Side-chain changes in a minibinder against a YaaR family protein

The starting design was a 69-residue minibinder that laid one helix against a largely helical surface of its target, a YaaR family protein from Bacillota.

Target sequence: MKIREVGSGHSGAIPAKGPDEKGDKPRVDTGAFRDNLVKANYERHEERIAALMQEIEKQGERLTQSLNLKDLQAFKRSVRDFMDEAVEGMLKYSKDSVLDRRGRHRIYVIVKKINRNLEELTEKMRSDQRDRLDILKKVDSIKGLLVDLYT

Starting design: DEDDEEKIYNFYLRKNGSMRRYRQPVEDEEEPEEEEDENVVLAYRERATSDDGYMKALEAFLAKAAELD

The predicted pose of the binder on its target:
């Protein structure tokens, strides 16, 4: 209740003054609490990755069955969504809290391969001789690269 | 699809490894307030007009990031 020296305020001028004898209780002192918060955030990221991979599997199956351009765009969007989450998570949650040059290069090489395979899938879908087996193989290759990236 | 519009993709790599992404329409010609603070070690800006634009911009950003020490 003695609010001096920091400011010349009146006793009623301190908004945080409520019945706050709890100033003695540090809110962020427990290491176990901090560890649990970081673990929970990483587990949410892992859950989002799993859901995004399931979406990619669904869209890949749909594309392979339908062989239409609408489903191609949906598949490519699902890959984009996965990449957005996966790359950020790798940079944020890496055991080496800052990826070194070799790690950044590995990520780059795999993303480049994914893009190349997406371009090839698009070309196969625009071909007059589009072939379900060729499309399935490309979809599977892209899924394998996504696993390689994240693992 | 709305992703056919031309867009600007901004990527930032920070000292702690975190990446930040930002997408804006080109017709919004004001440059965004970039994080020009001391924590940004790479800023990459790319203009793109296709559904594949994000993935190409991401690849180009990562190519630059792979060159950093």
């Amino acid at each position: 209740m003695k609010i001096r020296e920091v400011g010349s305020g009146h006793s009623g001028a301190i908004p945080a003054k409520g019945p706050d004898e709890k100033g003695d209780k540090p809110r962020v002192d427990t290491g176990a609490f901090r560890d649990n918060l970081v673990k929970a955030n990483y587990e949410r990221h892992e859950e989002r990755i799993a859901a995004l991979m399931q979406e990619i599997e669904k869209q890949g199956e749909r594309l392979t069955q339908s062989l239409n351009l609408k489903d191609l765009q949906a598949f490519k969007r699902s890959v984009r969504d996965f990449m957005d989450e996966a790359v950020e998570g790798m940079l944020k949650y890496s055991k080496d809290s800052v990826l070194d040059r070799r790690g950044r290069h590995r990520i780059y090489v795999i993303v480049k391969k994914i893009n190349r395979n997406l371009e090839e899938l698009t070309e196969k879908m625009r071909s007059d001789q589009r072939d379900r087996l060729d499309i399935l193989k490309k979809v599977d290759s892209i899924k394998g690269l996504l696993v390689d990236l994240y693992t | 699809d709305e992703d056919d519009e031309e867009k600007i993709y901004n990527f930032y790599l920070r000292k702690n490894g975190s990446m930040r992404r930002y997408r804006q329409p080109v017709e919004d010609e004001e440059e965004p307030e970039e994080e020009e603070d001391e924590n940004v070690v790479l800023a990459y800006r790319e203009r793109a007009t296709s559904d594949d634009g994000y993935m190409k911009a991401l690849e180009a950003f990562l190519a630059k990031a792979a060159e950093l020490d």

Binder M55, L58 and L62 met a nonpolar patch formed by target M83, I107, Y108 and V111. Around it, binder D52, K56 and D69 formed salt bridges with target K76, E119 and R101, respectively. All structures and outcomes described here were computed, not measured. Each step changed the baseline, the best design up to that point.

Step 1 made E67V in the binder helix, where the glutamate had grazed target R101. The variant was predicted to be a severely compromised binder and had no reliable pose. So faint a contact did not explain the loss, although valine is generally less suited to helices.

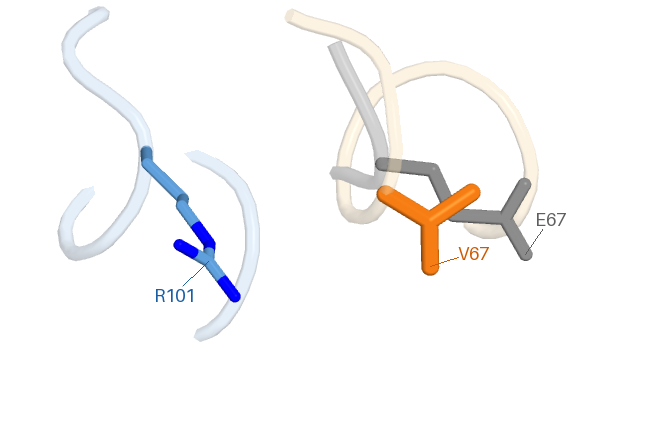
E67V near target R101, with the old side chain in gray, the new one in orange and target residues in blue. Only one of the repeated predictions is pictured each time, with dashes for its possible hydrogen bonds; some don't hold up in repeat predictions, and the text doesn't count them.

Step 2 made Y54R/L58Y in the helix. Y54 had rested on target R80 and hydrogen-bonded to target D84, while L58 lay against target M83. Predicted binding was far weaker, with no dependable pose. Arginine may have been repelled by R80, or tyrosine crowded by M83.

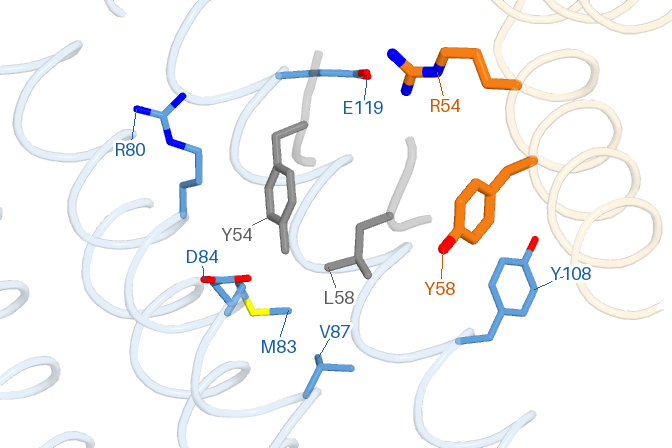
Y54R/L58Y laid onto the baseline pose, with target R80, M83, D84, V87, Y108 and E119.

Step 3 made K15R at a loop lysine that had brushed target V98. The modelled result was a much worse binder. The arginine paired with target E88, but the binder shifted, and its M19 left target V87 and L91. The new salt bridge may have favored a poorer placement.

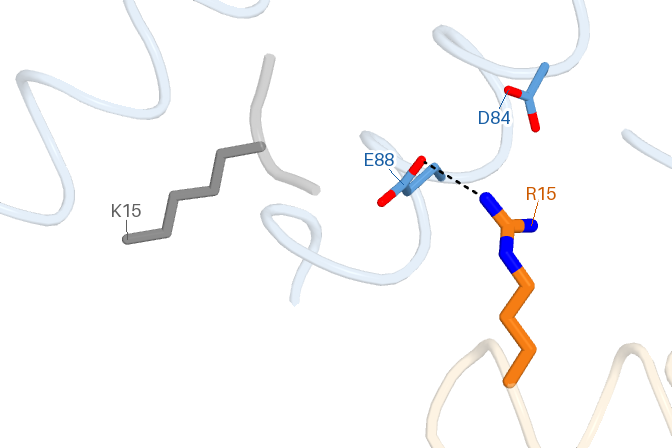
K15R with the old binder laid onto the new pose, showing target D84 and E88.

Step 4 made K56E/L68I. K56 had paired with target E119, and L68 had made a backbone hydrogen bond to target R104. The variant was predicted to engage the target about as strongly as the baseline, which was retained. The backbone bond survived. The salt bridge did not, but new contacts, including one between binder D51 and target R77, may have compensated.

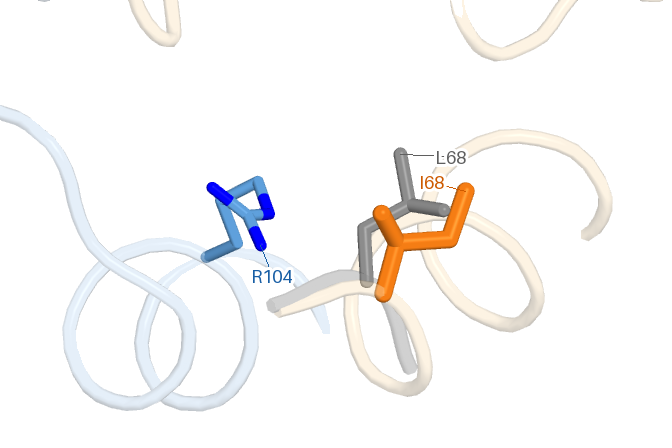
L68I beside target R104.

Step 5 made L13Y/L58H, replacing a strand leucine at the fringe of target R104 and the helix leucine on target M83. Computationally, this binder bound far less favorably than the baseline, and its placement was uncertain. Polar histidine may have suited the nonpolar patch poorly, though its effect was not isolated.

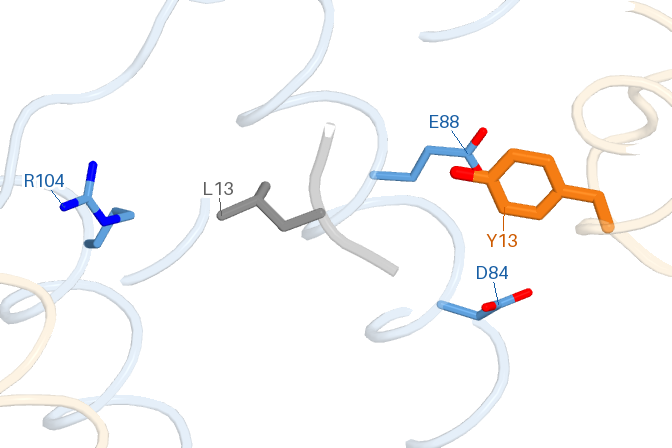
L13Y laid onto the baseline pose, with target D84, E88 and R104.

Step 6 made D3W/M19W/Y54W/A65E. D3 had skimmed target R77, M19 had covered target V87 and L91, Y54 had met target R80 and D84, and the A65 backbone had bonded to target R104. Together the changes were predicted to loosen binding greatly. No reliable pose emerged, possibly because the tryptophans overfilled the interface.

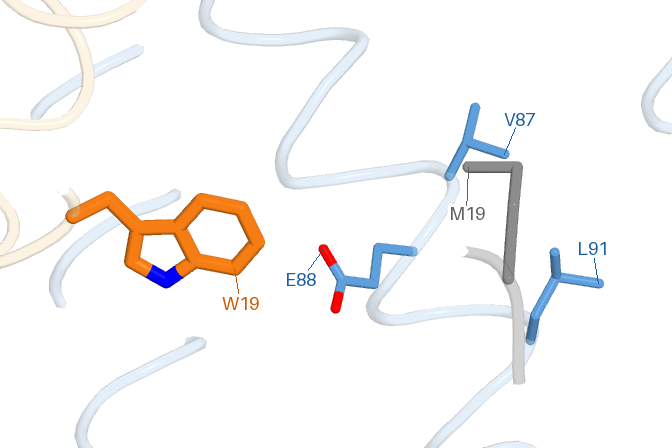
M19W laid onto the baseline pose, with target V87, E88 and L91.

Step 7 made R21I/D51Q. Strand residue R21 had formed salt bridges with target D84 and E88, while D51, at the start of the helix, had lain loosely near target Q73 and R80. The variant behaved as an improved binder in the predictions and became the baseline. Q51 hydrogen-bonded to target Q73, and I21 only grazed target V87. In a shifted pose, binder L13 and S50 reached target R104 and R80. This reseating may have outweighed the lost salt bridges.

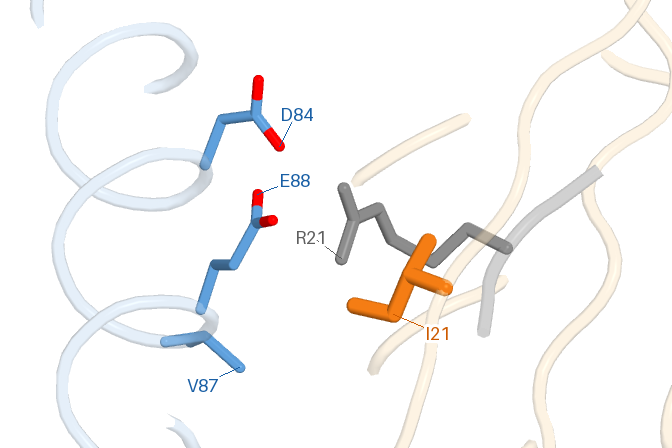
R21I with target D84, V87 and E88.

Step 8 made R20Y/E34I/E36D/E59D. The first three residues had little or no target contact, whereas E59 had lain against target Y108 and K112 and hydrogen-bonded to target N115. Expected binding was far weaker, and no pose was trustworthy. The shorter aspartate at 59 may have failed to reach these partners, but the other changes could have contributed.

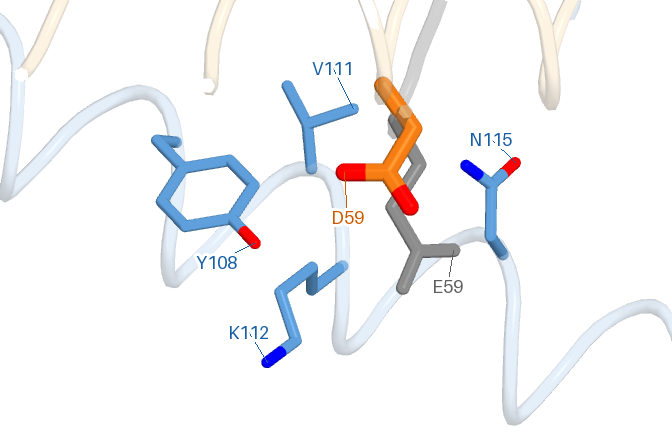
E59D with target Y108, V111, K112 and N115.

Step 9 made Q51P, replacing the glutamine bonded to target Q73. The prediction was a better binder, and the change was carried forward. Proline nestled against target K76, R77 and R80, and binder Y54 regained a hydrogen bond to target D84 that had been lost in step 7. The compact ring probably fitted the aliphatic stems of those basic residues, and proline is well tolerated in a helix's first turn.

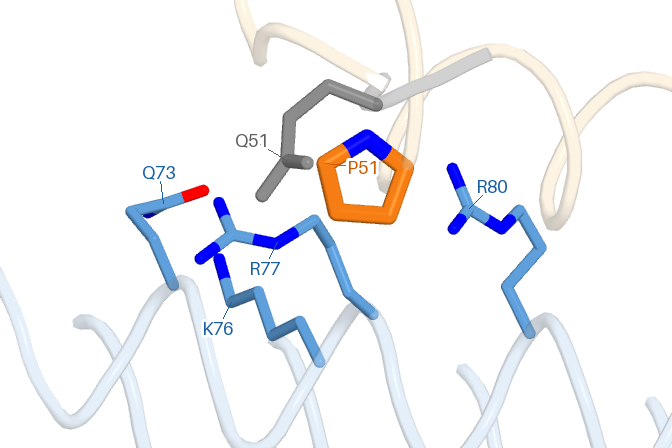
Q51P with target Q73, K76, R77 and R80.

Step 10 made N16D/S18R/E35A/L68V. N16 and S18 had lightly touched the target near S97, E35 had no steady partner, and the L68 backbone had bonded to target R104. The variant was predicted to engage the target more strongly and became the baseline. R18 hydrogen-bonded to the backbone of target L91, V68 kept its bond, and D16 and A35 made no lasting contact. Arginine's reach was a plausible contributor, though it was not tested alone.

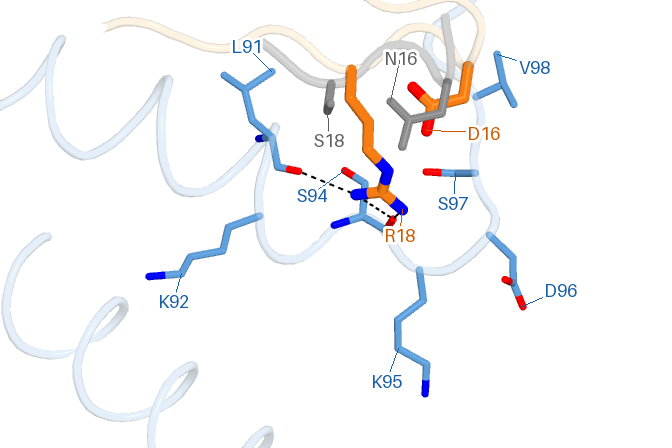
S18R/N16D with target L91, K92 and the stretch from S94 to V98.

Step 11 made R47Q/D69Q. R47 had no steady target contact, and the terminal D69 had paired with target R101. Computationally, this binder bound less favorably than the baseline. Q69 merely brushed target R101 and R104, suggesting that this basic patch preferred an acid.

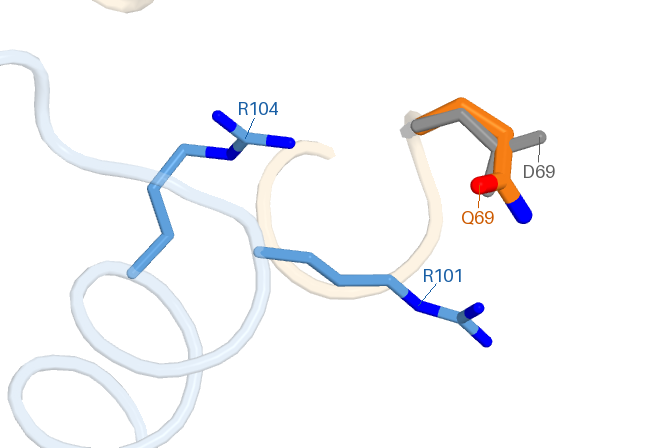
D69Q with target R101 and R104.

Step 12 made S50D/D52V/A63F/A65W. The original residues had contacted target R80, K76, Y108 and R104, respectively. The changes were predicted to loosen binding greatly. D50 paired with target R80 and W65 spread across target L91, L99, R104 and I107, but V52 could not keep the salt bridge to target K76. The binder shifted and its L58 left target V111, so the added bulk may have unseated the helix.

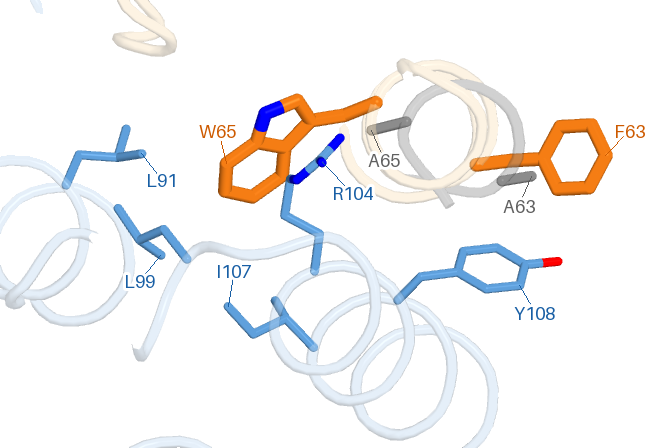
A65W/A63F with target L91, L99, R104, I107 and Y108.

Step 13 made L13Y/G17Y/P51E/E67Y. L13 had rested on target R104, P51 had sat against target K76, R77 and R80, and G17 and E67 had made only glancing contacts. The variant was predicted to be a severely compromised binder. Y13 hydrogen-bonded to target R104 and Y67 met target H105, but the pose moved and E51 found no steady partner. Opposite charge apparently could not replace proline's fit, although the tyrosines may also have been responsible.

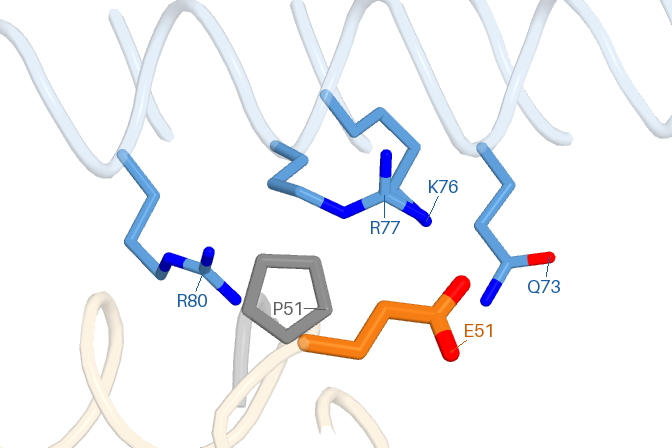
P51E with target Q73, K76, R77 and R80.

Step 14 made K64L at a helix position without steady target contact. Predicted binding was about the same, and the baseline was kept. Leucine touched target I3 in a shifted pose, a gain perhaps offset as binder D4 and R18 lost their bonds to target R77 and L91.

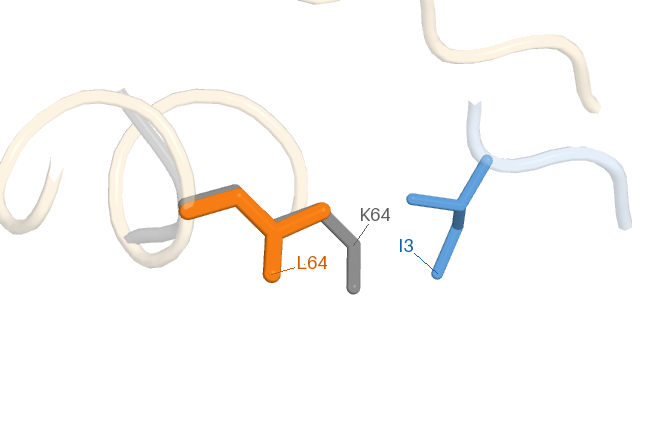
K64L with the old binder laid onto the new pose, showing target I3.

Step 15 made L13V/L62F/A63Q/A65G. L13 and A65 had contacted target R104, A63 had faced target Y108, and L62 had lain on target I107, Y108 and V111. The modelled result was a worse binder. V13 fell out of contact, and F62 exchanged target V111 for V87, while Q63 and G65 kept their partners. Altered packing or glycine's weak helix preference could have accounted for the decline.

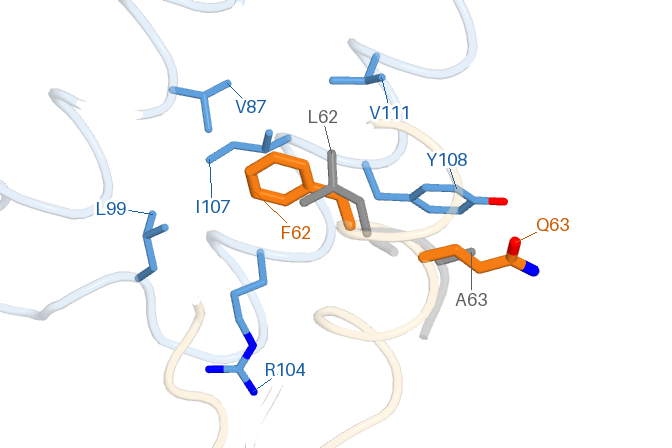
L62F/A63Q with target V87, L99, R104, I107, Y108 and V111.

Step 16 made P51W, replacing the proline against target K76, R77 and R80. The variant was predicted to engage the target less strongly than the baseline. Tryptophan reached target L118 but left R77, and the binder shifted, losing the salt bridge from its D4 to target R77. The larger ring probably fitted this site less well.

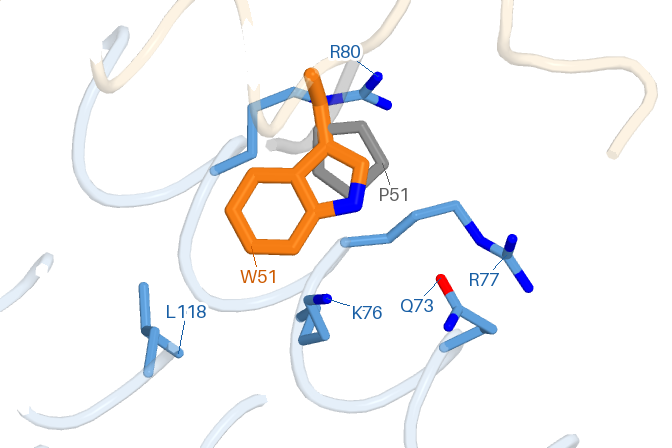
P51W with target Q73, K76, R77, R80 and L118.

The best design was that of step 10, which differed from the start by N16D/S18R/R21I/E35A/D51P/L68V. It had a confidently modelled interface and was predicted to bind far better than the starting design.

Final design: DEDDEEKIYNFYLRKDGRMRIYRQPVEDEEEPEEAEDENVVLAYRERATSPDGYMKALEAFLAKAAEVD

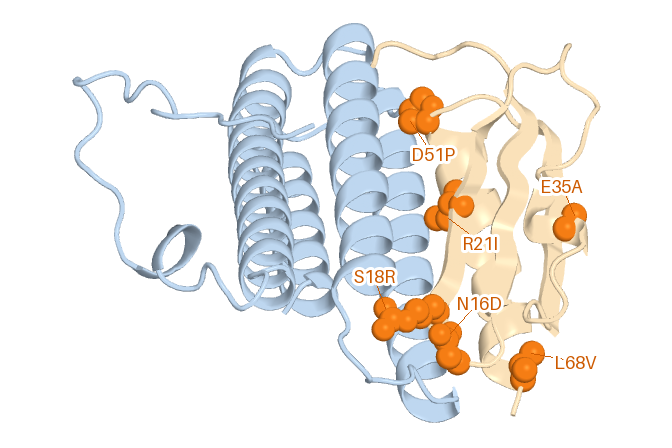
The final complex, with the target in pale blue, the binder in pale orange and side chains that differ from the start as orange spheres.

Overall, the predictions favored a helix carrying flexible nonpolar side chains, M55, L58 and L62, against target M83, I107, Y108 and V111. The best design also kept Y54 on target R80, E59 reaching target N115, and alanines at 63, 65 and 66. The clearest single preference was proline at binder position 51, against target K76, R77 and R80. At the edges, the favored design placed acids at 3, 4, 52 and 69 opposite basic target residues, with L13 on target R104 and R18 and M19 at target L91. Position 68 bonded through its backbone and accepted leucine, isoleucine or valine.

The predictions argued against K15R, E67V and P51W individually. Less certainly, because the changes came in groups, they disfavored aromatic replacements along the helix face, shortening E59, and removing the acids at 52 and 69. New contacts alone did not ensure better predicted binding, particularly when existing ones were displaced.